The target was a MocB-like protein from Eubacteriales.

Target sequence: MQRNIIRQFRLNKEENETLKRKAKLCCVTDSALIRMLILGFIPKPKPDKEFYDALRYLSSISNSLHQISAKANALNFVDVPKLEKELKNIEKLKDDLYSKYINPDRDDDKWR

Starting nanobody binder, numbered sequentially along the chain: EVQLVESGGGLVQAGGSLRLSCVASGINLSDDEMAWYRQPPGNERDWVATIREDLTFYADSVKGRFTVSRDNAKNTLYLQMNSLEPEDTATYYCWDKDSNIWGQGTLVTVSS

Backbone model:
Amino acid sequence: MQRNIIRQFRLNKEENETLKRKAKLCCVTDSALIRMLILGFIPKPKPDKEFYDALRYLSSISNSLHQISAKANALNFVDVPKLEKELKNIEKLKDDLYSKYINPDRDDDKWR
Amino acid sequence: EVQLVESGGGLVQAGGSLRLSCVASGINLSDDEMAWYRQPPGNERDWVATIREDLTFYADSVKGRFTVSRDNAKNTLYLQMNSLEPEDTATYYCWDKDSNIWGQGTLVTVSS
Repeated sequence: MQRNIIRQFRLNKEENETLKRKAKLCCVTDSALIRMLILGFIPKPKPDKEFYDALRYLSSISNSLHQISAKANALNFVDVPKLEKELKNIEKLKDDLYSKYINPDRDDDKWR
Repeated sequence: EVQLVESGGGLVQAGGSLRLSCVASGINLSDDEMAWYRQPPGNERDWVATIREDLTFYADSVKGRFTVSRDNAKNTLYLQMNSLEPEDTATYYCWDKDSNIWGQGTLVTVSS
């Protein structure tokens, strides 16, 4: 899809500075931010590196527990069902944090 | 020019599997946050899955059934969809969040 259509608007100083600030916080261009909002997505400020590092630690723990669960199941050594329940809880937490703090929201239904 | 092209959609019976592909040209996907969204008939475009580096995230409705992955050598994003249900019927879009580029979509129809 090519972006061939040009539209022009005037902004006052405050509007322009707000657009630039929000685009920078989301790590997108000014035009990308505008296009996301038109499509009904509400982007979020990009979290710092430490938040992504925390998500990475959750993923690493989950991977290690999967390996432990697979070996324990083969050896019949631990309570595998309880371990797999905790694994699902960790994976759900990771996905919920991504959804709440990183993934764009949708705008109000009345716009659709 | 930057393009994302989805493929692999089609008609499948409930319980079946499909693998969707999203091939990028004009950009290198290896460091980008990439996502799959889907738009059921008459509904909003909903988040499905995201991959960023080695991290993956899933919506509750697809967790355990869908797997997002990436092949950097082929510059391709994948969505493996298993245990498909009629509620998975939708047009599936890939999205490169960093460039804010969407593909044109590929239709998946799951019959009972």

Every structure and binding outcome described here was predicted by computation, and none was measured in an experiment.

## Step 1: F57Y

Applied to the starting binder, F57Y was predicted to be highly detrimental to binding. In the binder's CDR2 loop, F57 had rested against target L55, K94 and Y98. Tyrosine adds only a hydroxyl, yet the variant could not be placed on the target with confidence. That polar group may have been awkward among the greasy parts of these side chains.

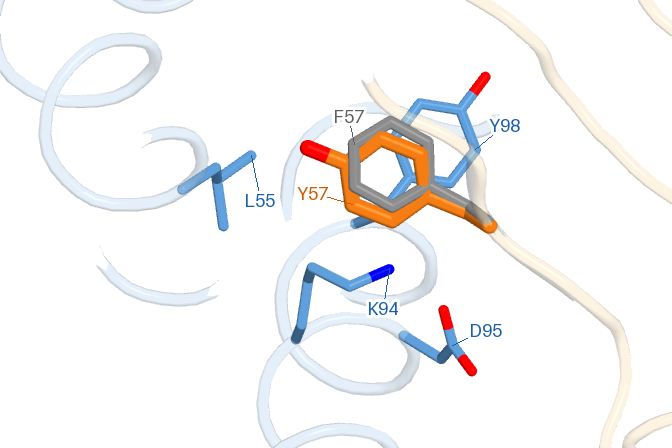
F57Y laid onto the earlier design's pose, with the old side chain gray, the new one orange, and target L55, K94, D95 and Y98 blue. In every panel, a dashed line is a polar contact in that particular model; only those that persist from model to model count as bonds in the text.

## Step 2: E33D and L55I

With E33D and L55I together, predicted affinity diminished versus the starting design. In CDR1, the shorter D33 kept the hydrogen bond to target Y98 but no longer packed against it. In CDR2, binder L55 had touched target L55 and R56, whereas I55 touched R56 and S59.

Elsewhere, binder W102 gained contact with target L39, but binder Y37, D54 and K97 lost their polar links to target N103, R56 and I102, respectively. This step alone could not divide the blame between the swaps.

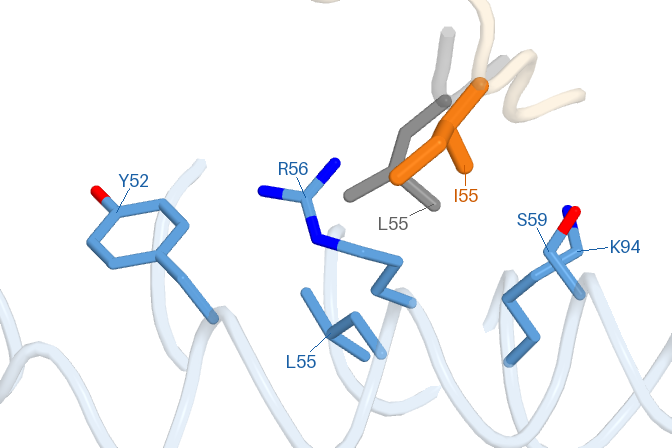
L55I beside target Y52, L55, R56, S59 and K94.

## Step 3: E33P

According to the structural model, E33P greatly decreased binding. Binder E33 had both leaned on and hydrogen-bonded to target Y98, and no reliable complex emerged for the variant. Proline's side chain cannot form that bond, and its ring restricts the backbone, so either property could have mattered.

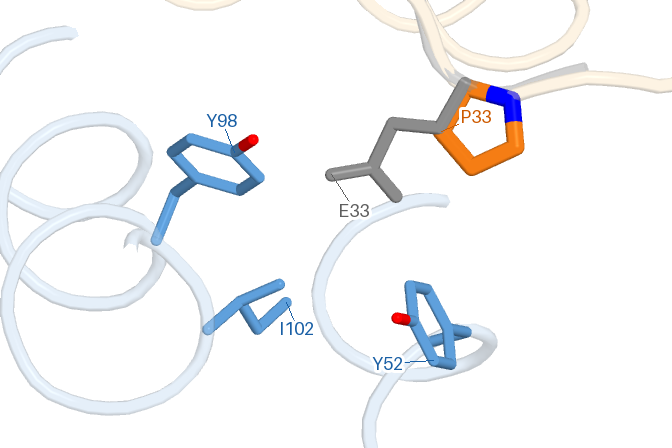
E33P laid onto the earlier pose, near target Y52, Y98 and I102.

## Step 4: E33R

The E33R variant's affinity was estimated to be far lower than that of the starting design. Its position on the target was too uncertain for contacts to be read. Arginine replaced a negative hydrogen-bond acceptor with a longer, positive donor, which probably made a poor partner for target Y98.

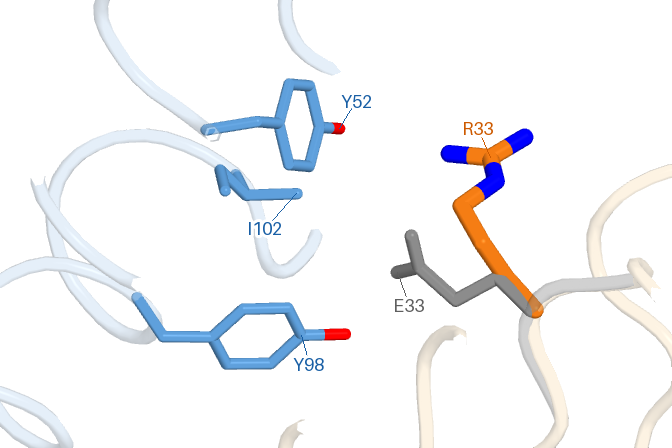
E33R overlaid on the earlier pose, with target Y52, Y98 and I102.

## Step 5: T50K

With T50K in place, the binder plausibly bound much worse, going by the prediction. The small T50 of CDR2 had lain against target Y98 and hydrogen-bonded to it. The variant found no convincing placement, perhaps because a long, charged lysine could not fit where threonine had.

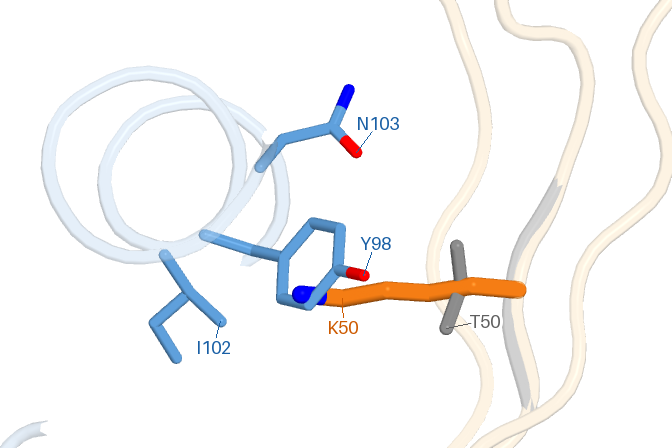
T50K laid onto the earlier pose, near target Y98, I102 and N103.

## Step 6: F57I and I101V

When F57I and I101V were applied, binding was expected to go down sharply. Binder F57 had contacted target L55, K94 and Y98, while I101 in CDR3 only grazed target R3. No dependable arrangement was found for the variant. Loss of the aromatic ring seemed the likelier cause, although neither swap was tested alone.

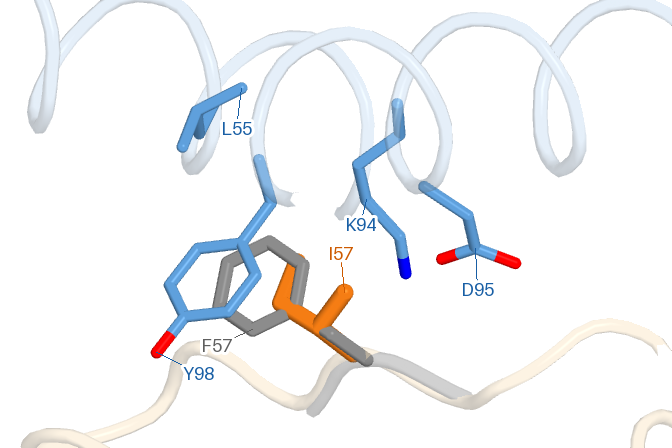
F57I among target L55, K94, D95 and Y98.

## Step 7: L55I

On its own, L55I was predicted to be very harmful to binding. The binder's leucine had packed against target L55 and R56, and the isoleucine version gave no trustworthy complex. Isoleucine branches closer to the backbone and may have fitted this surface less well. The contacts did not explain why the loss was milder alongside E33D.

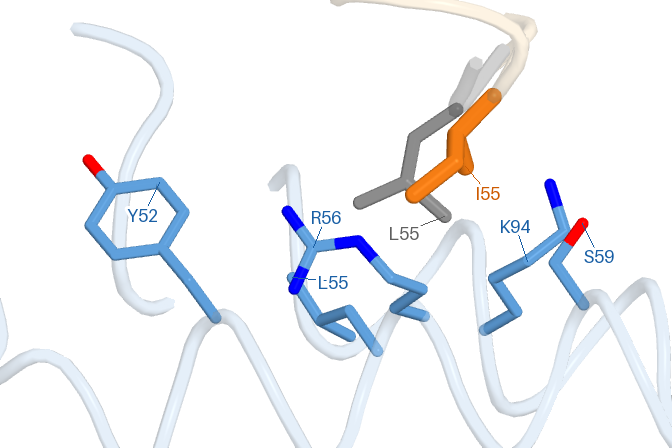
L55I with target Y52, L55, R56, S59 and K94 around it.

## Step 8: R52L

With R52L, predicted affinity improved over the starting design. In CDR2, R52 had packed against target Y52, but it also held a positive charge near the positive target K46. Leucine kept the packing and removed the charge, so relief of repulsion was a reasonable explanation. Binder R45 also gained a backbone hydrogen bond to target R106. This variant became the best design so far, and later steps carried R52L.

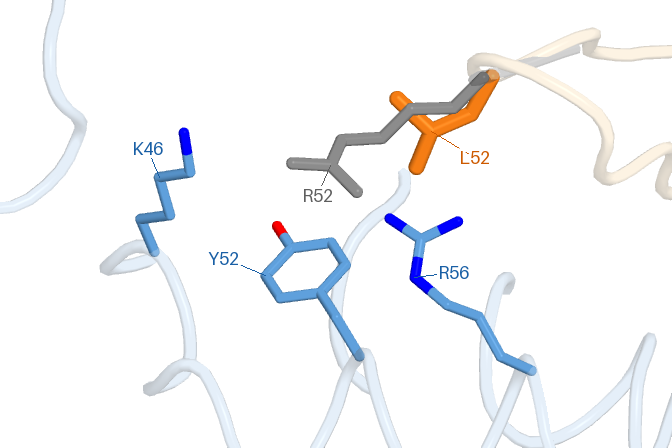
R52L beside target K46, Y52 and R56.

## Step 9: F57L

In the model, F57L strongly decreased binding relative to the best design so far. Leucine still reached target K94 and Y98 but lost the contact that phenylalanine had made with target L55. The hydrogen bonds from binder Y37 to target N103 and from binder R45 to target R106 also disappeared. Being hydrophobic was apparently not enough here without the ring's size and shape.

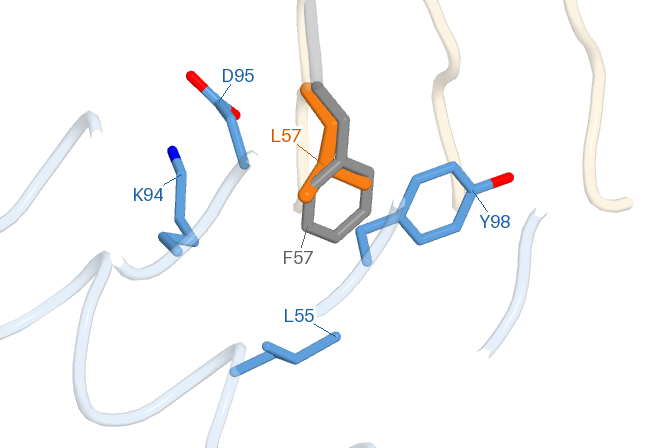
F57L near target L55, K94, D95 and Y98.

## Step 10: L55D

The L55D variant's affinity was estimated to be far below that of the best design so far. Aspartate might in principle have paired with target R56, but the variant had no reliable placement. As with isoleucine, the result suggested that leucine's particular fit against target L55 and R56 mattered. A nearby opposite charge does not guarantee a useful salt bridge.

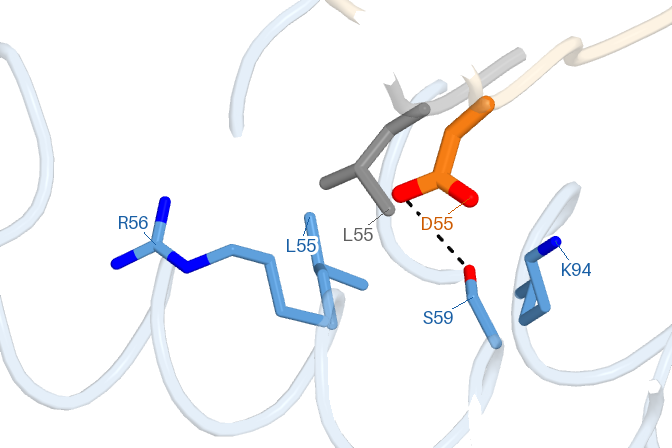
L55D beside target L55, R56, S59 and K94.

## Step 11: E33D

With E33D as the only new swap, the modelled binder plausibly bound worse. Glutamate had supplied a hydrogen bond and packing to target Y98, whereas aspartate scarcely reached it. Because the charge was unchanged, the loss pointed to side-chain length.

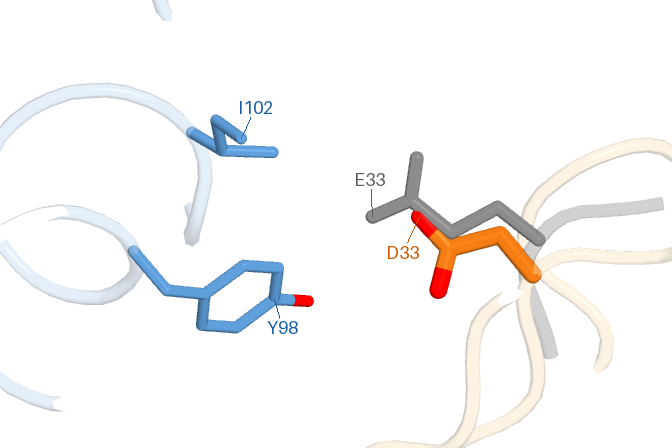
E33D near target Y98 and I102.

## Step 12: T50V

Once T50V was applied, binding was expected to go down. Valine has nearly the shape of threonine, with a methyl in place of the hydroxyl. It preserved the packing against target Y98 but lost the hydrogen bond, a fairly clean hint that this bond contributed.

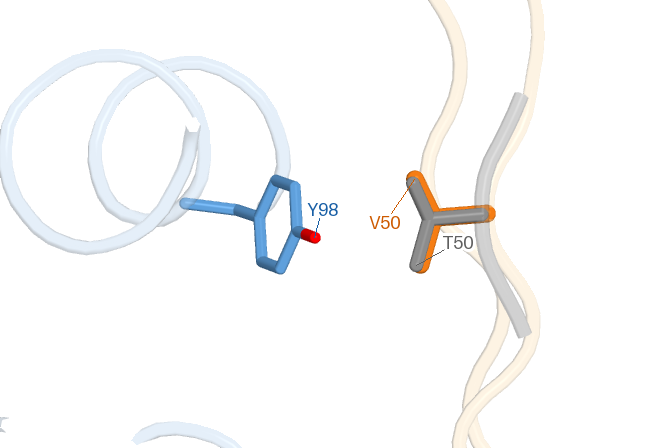
T50V next to target Y98.

## Step 13: K97Y

Applied to this binder, K97Y was predicted to be beneficial for binding. In the R52L design, K97 of CDR3 had only brushed target I102 and P104. Tyrosine nestled against target V28, M36, P43, K46 and P104 and hydrogen-bonded to the backbone of target C26. Its broad ring and polar tip seemed to fill an underused, largely hydrophobic patch.

Binder E33 also gained a salt bridge to target K46 while losing its packing on target Y98, and binder N100 gained contact with target M36. The best design so far now carried R52L and K97Y.

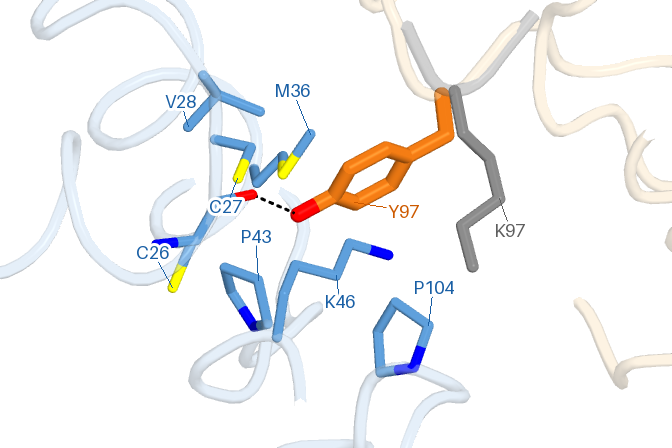
K97Y among target C26, V28, M36, P43, K46 and P104.

## Step 14: F57Y

With F57Y on this newer background, predicted affinity diminished versus the best design so far. Tyrosine touched target L55, K94 and Y98, as phenylalanine had. However, binder L55 lost contact with target L55, while binder R45 gained contact with target F41. The hydroxyl may have disturbed neighbouring packing, though the penalty was smaller than in step 1.

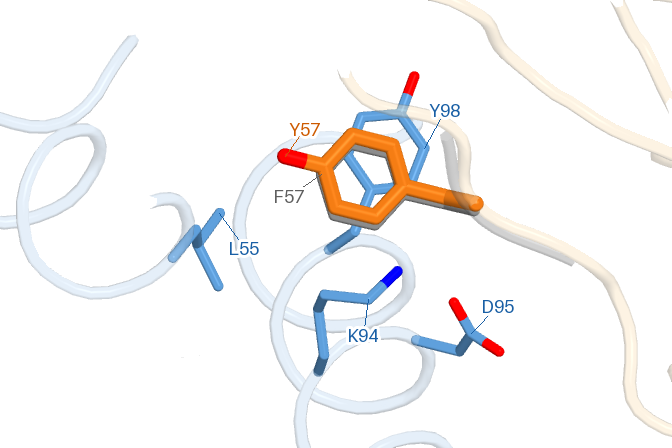
F57Y beside target L55, K94, D95 and Y98.

## Step 15: Y58H

According to the model, Y58H left binding essentially unaffected. This CDR2 position hydrogen-bonded to target D95 through its backbone both before and after, which probably explained why the side chain could change. The swap was not carried forward.

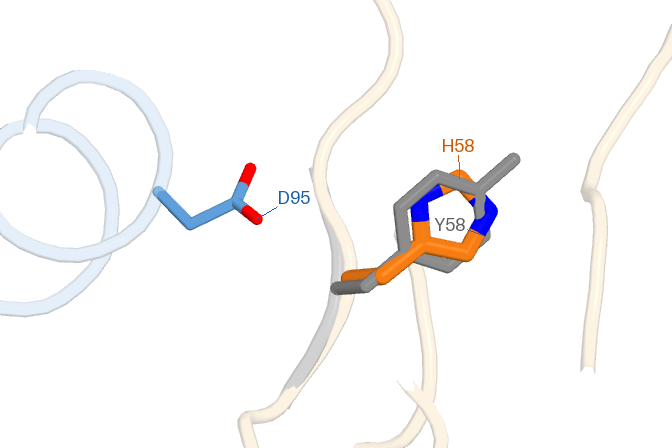
Y58H near target D95.

## Step 16: T56S

The T56S variant's affinity was estimated to be close to that of the best design so far. Serine retained the CDR2 backbone hydrogen bond to target K94, so threonine's extra methyl appeared to add little. The binder kept T56.

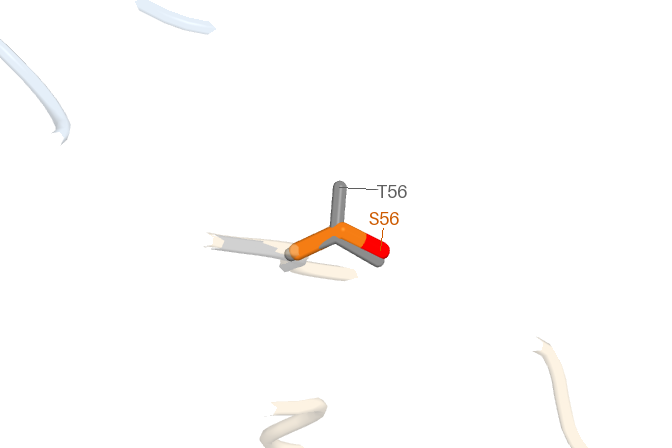
T56S, with no target residue close enough to be drawn.

## Step 17: T50H

With T50H in place, the prediction was that the binder plausibly bound far worse. Like threonine, histidine packed against target Y98 and hydrogen-bonded to it, so the contacts did not explain the loss. Excess bulk was one possibility, consistent with lysine also faring worse than the compact valine.

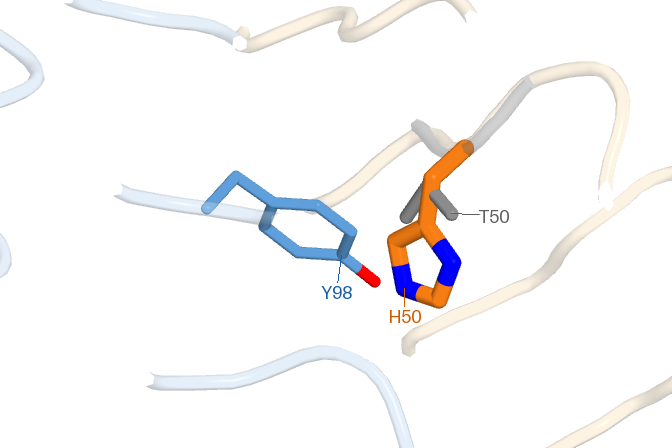
T50H next to target Y98.

## Step 18: F57R and S99N

When F57R and S99N were applied, binding was expected to fall steeply. Binder S99, in CDR3, had made only glancing contact with target R3, while binder F57 had sat against target L55, K94 and Y98. The variant's binding arrangement remained unresolved. Trading the ring for a flexible, charged chain would fit the earlier losses at position 57, but this step did not isolate that swap.

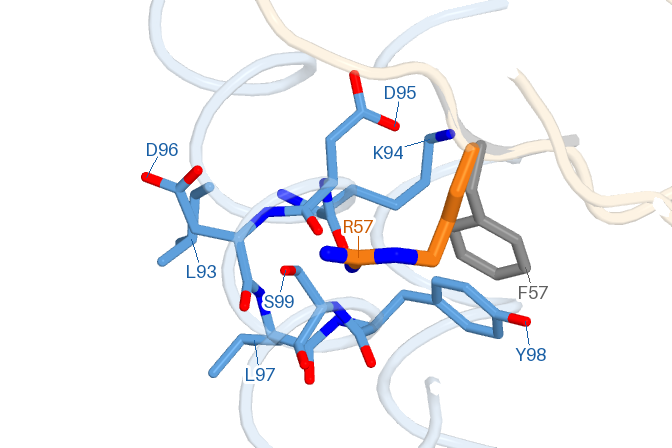
F57R laid onto the earlier pose, beside the target stretch from L93 to S99, including K94 and Y98.

## Step 19: S99N and N100D

Applied together, S99N and N100D were predicted to benefit binding. Binder position 99 went from skimming target R3 to having no consistent contact. Next along CDR3, D100 kept the backbone hydrogen bond to target R3 and the packing on target M36. It added salt bridges to target R3 and R35 and contact with target A32. Binder W95 also gained packing against target F41.

Placing an acid beside these arginines was the likeliest source of the gain, although N100D was never tried alone. Both swaps were kept.

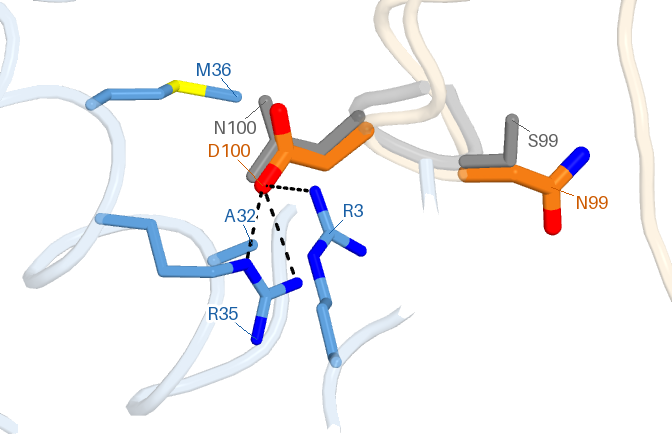
N100D and S99N with target R3, A32, R35 and M36.

## The resulting design

The best design overall carried R52L, K97Y, S99N and N100D. It was predicted to bind far better than the start, with a confidently modelled interface.

Final sequence: EVQLVESGGGLVQAGGSLRLSCVASGINLSDDEMAWYRQPPGNERDWVATILEDLTFYADSVKGRFTVSRDNAKNTLYLQMNSLEPEDTATYYCWDYDNDIWGQGTLVTVSS

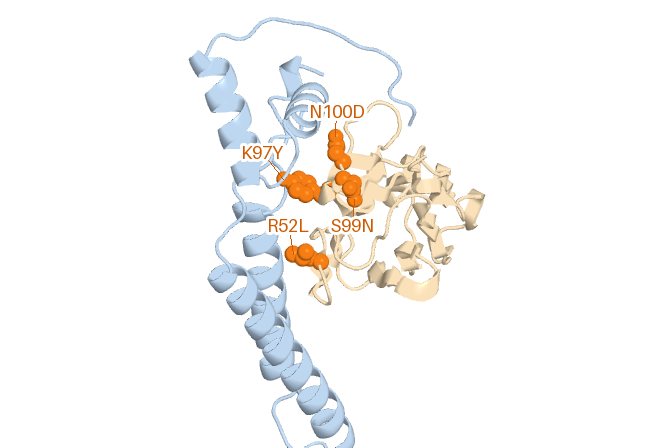
The whole final complex, with the target pale blue, the binder pale orange and the side chains that differ from the start as orange spheres.

## What the predictions favored

Around target Y98, the predictions favored a precise fit: a long acidic glutamate at binder position 33, a small hydroxyl-bearing threonine at 50 and phenylalanine at 57. Nearby, leucine was preferred at binder position 55, against target L55 and R56. Every replacement tried at these positions gave a design with weaker predicted binding, whereas positions 56 and 58, which bonded through their backbones, tolerated the swaps tested.

Other binder residues supported the modelled interface but were never varied. Y37, R45, W95 and W102 gathered around target F41, and W47 lay against target Y98 and N103. Binder E44, E53, D60 and K63 formed salt bridges.

The predicted gains came with an uncharged, hydrophobic side chain at binder position 52, a tyrosine at 97 reaching the patch around target V28, M36 and P104, and, alongside S99N, an acid at 100 facing target R3 and R35. The predictions argued against a positive charge near target K46, and against giving the binder a shortened side chain or proline at 33, extra bulk or a missing hydroxyl at 50, or charge or altered shape at 55 and 57.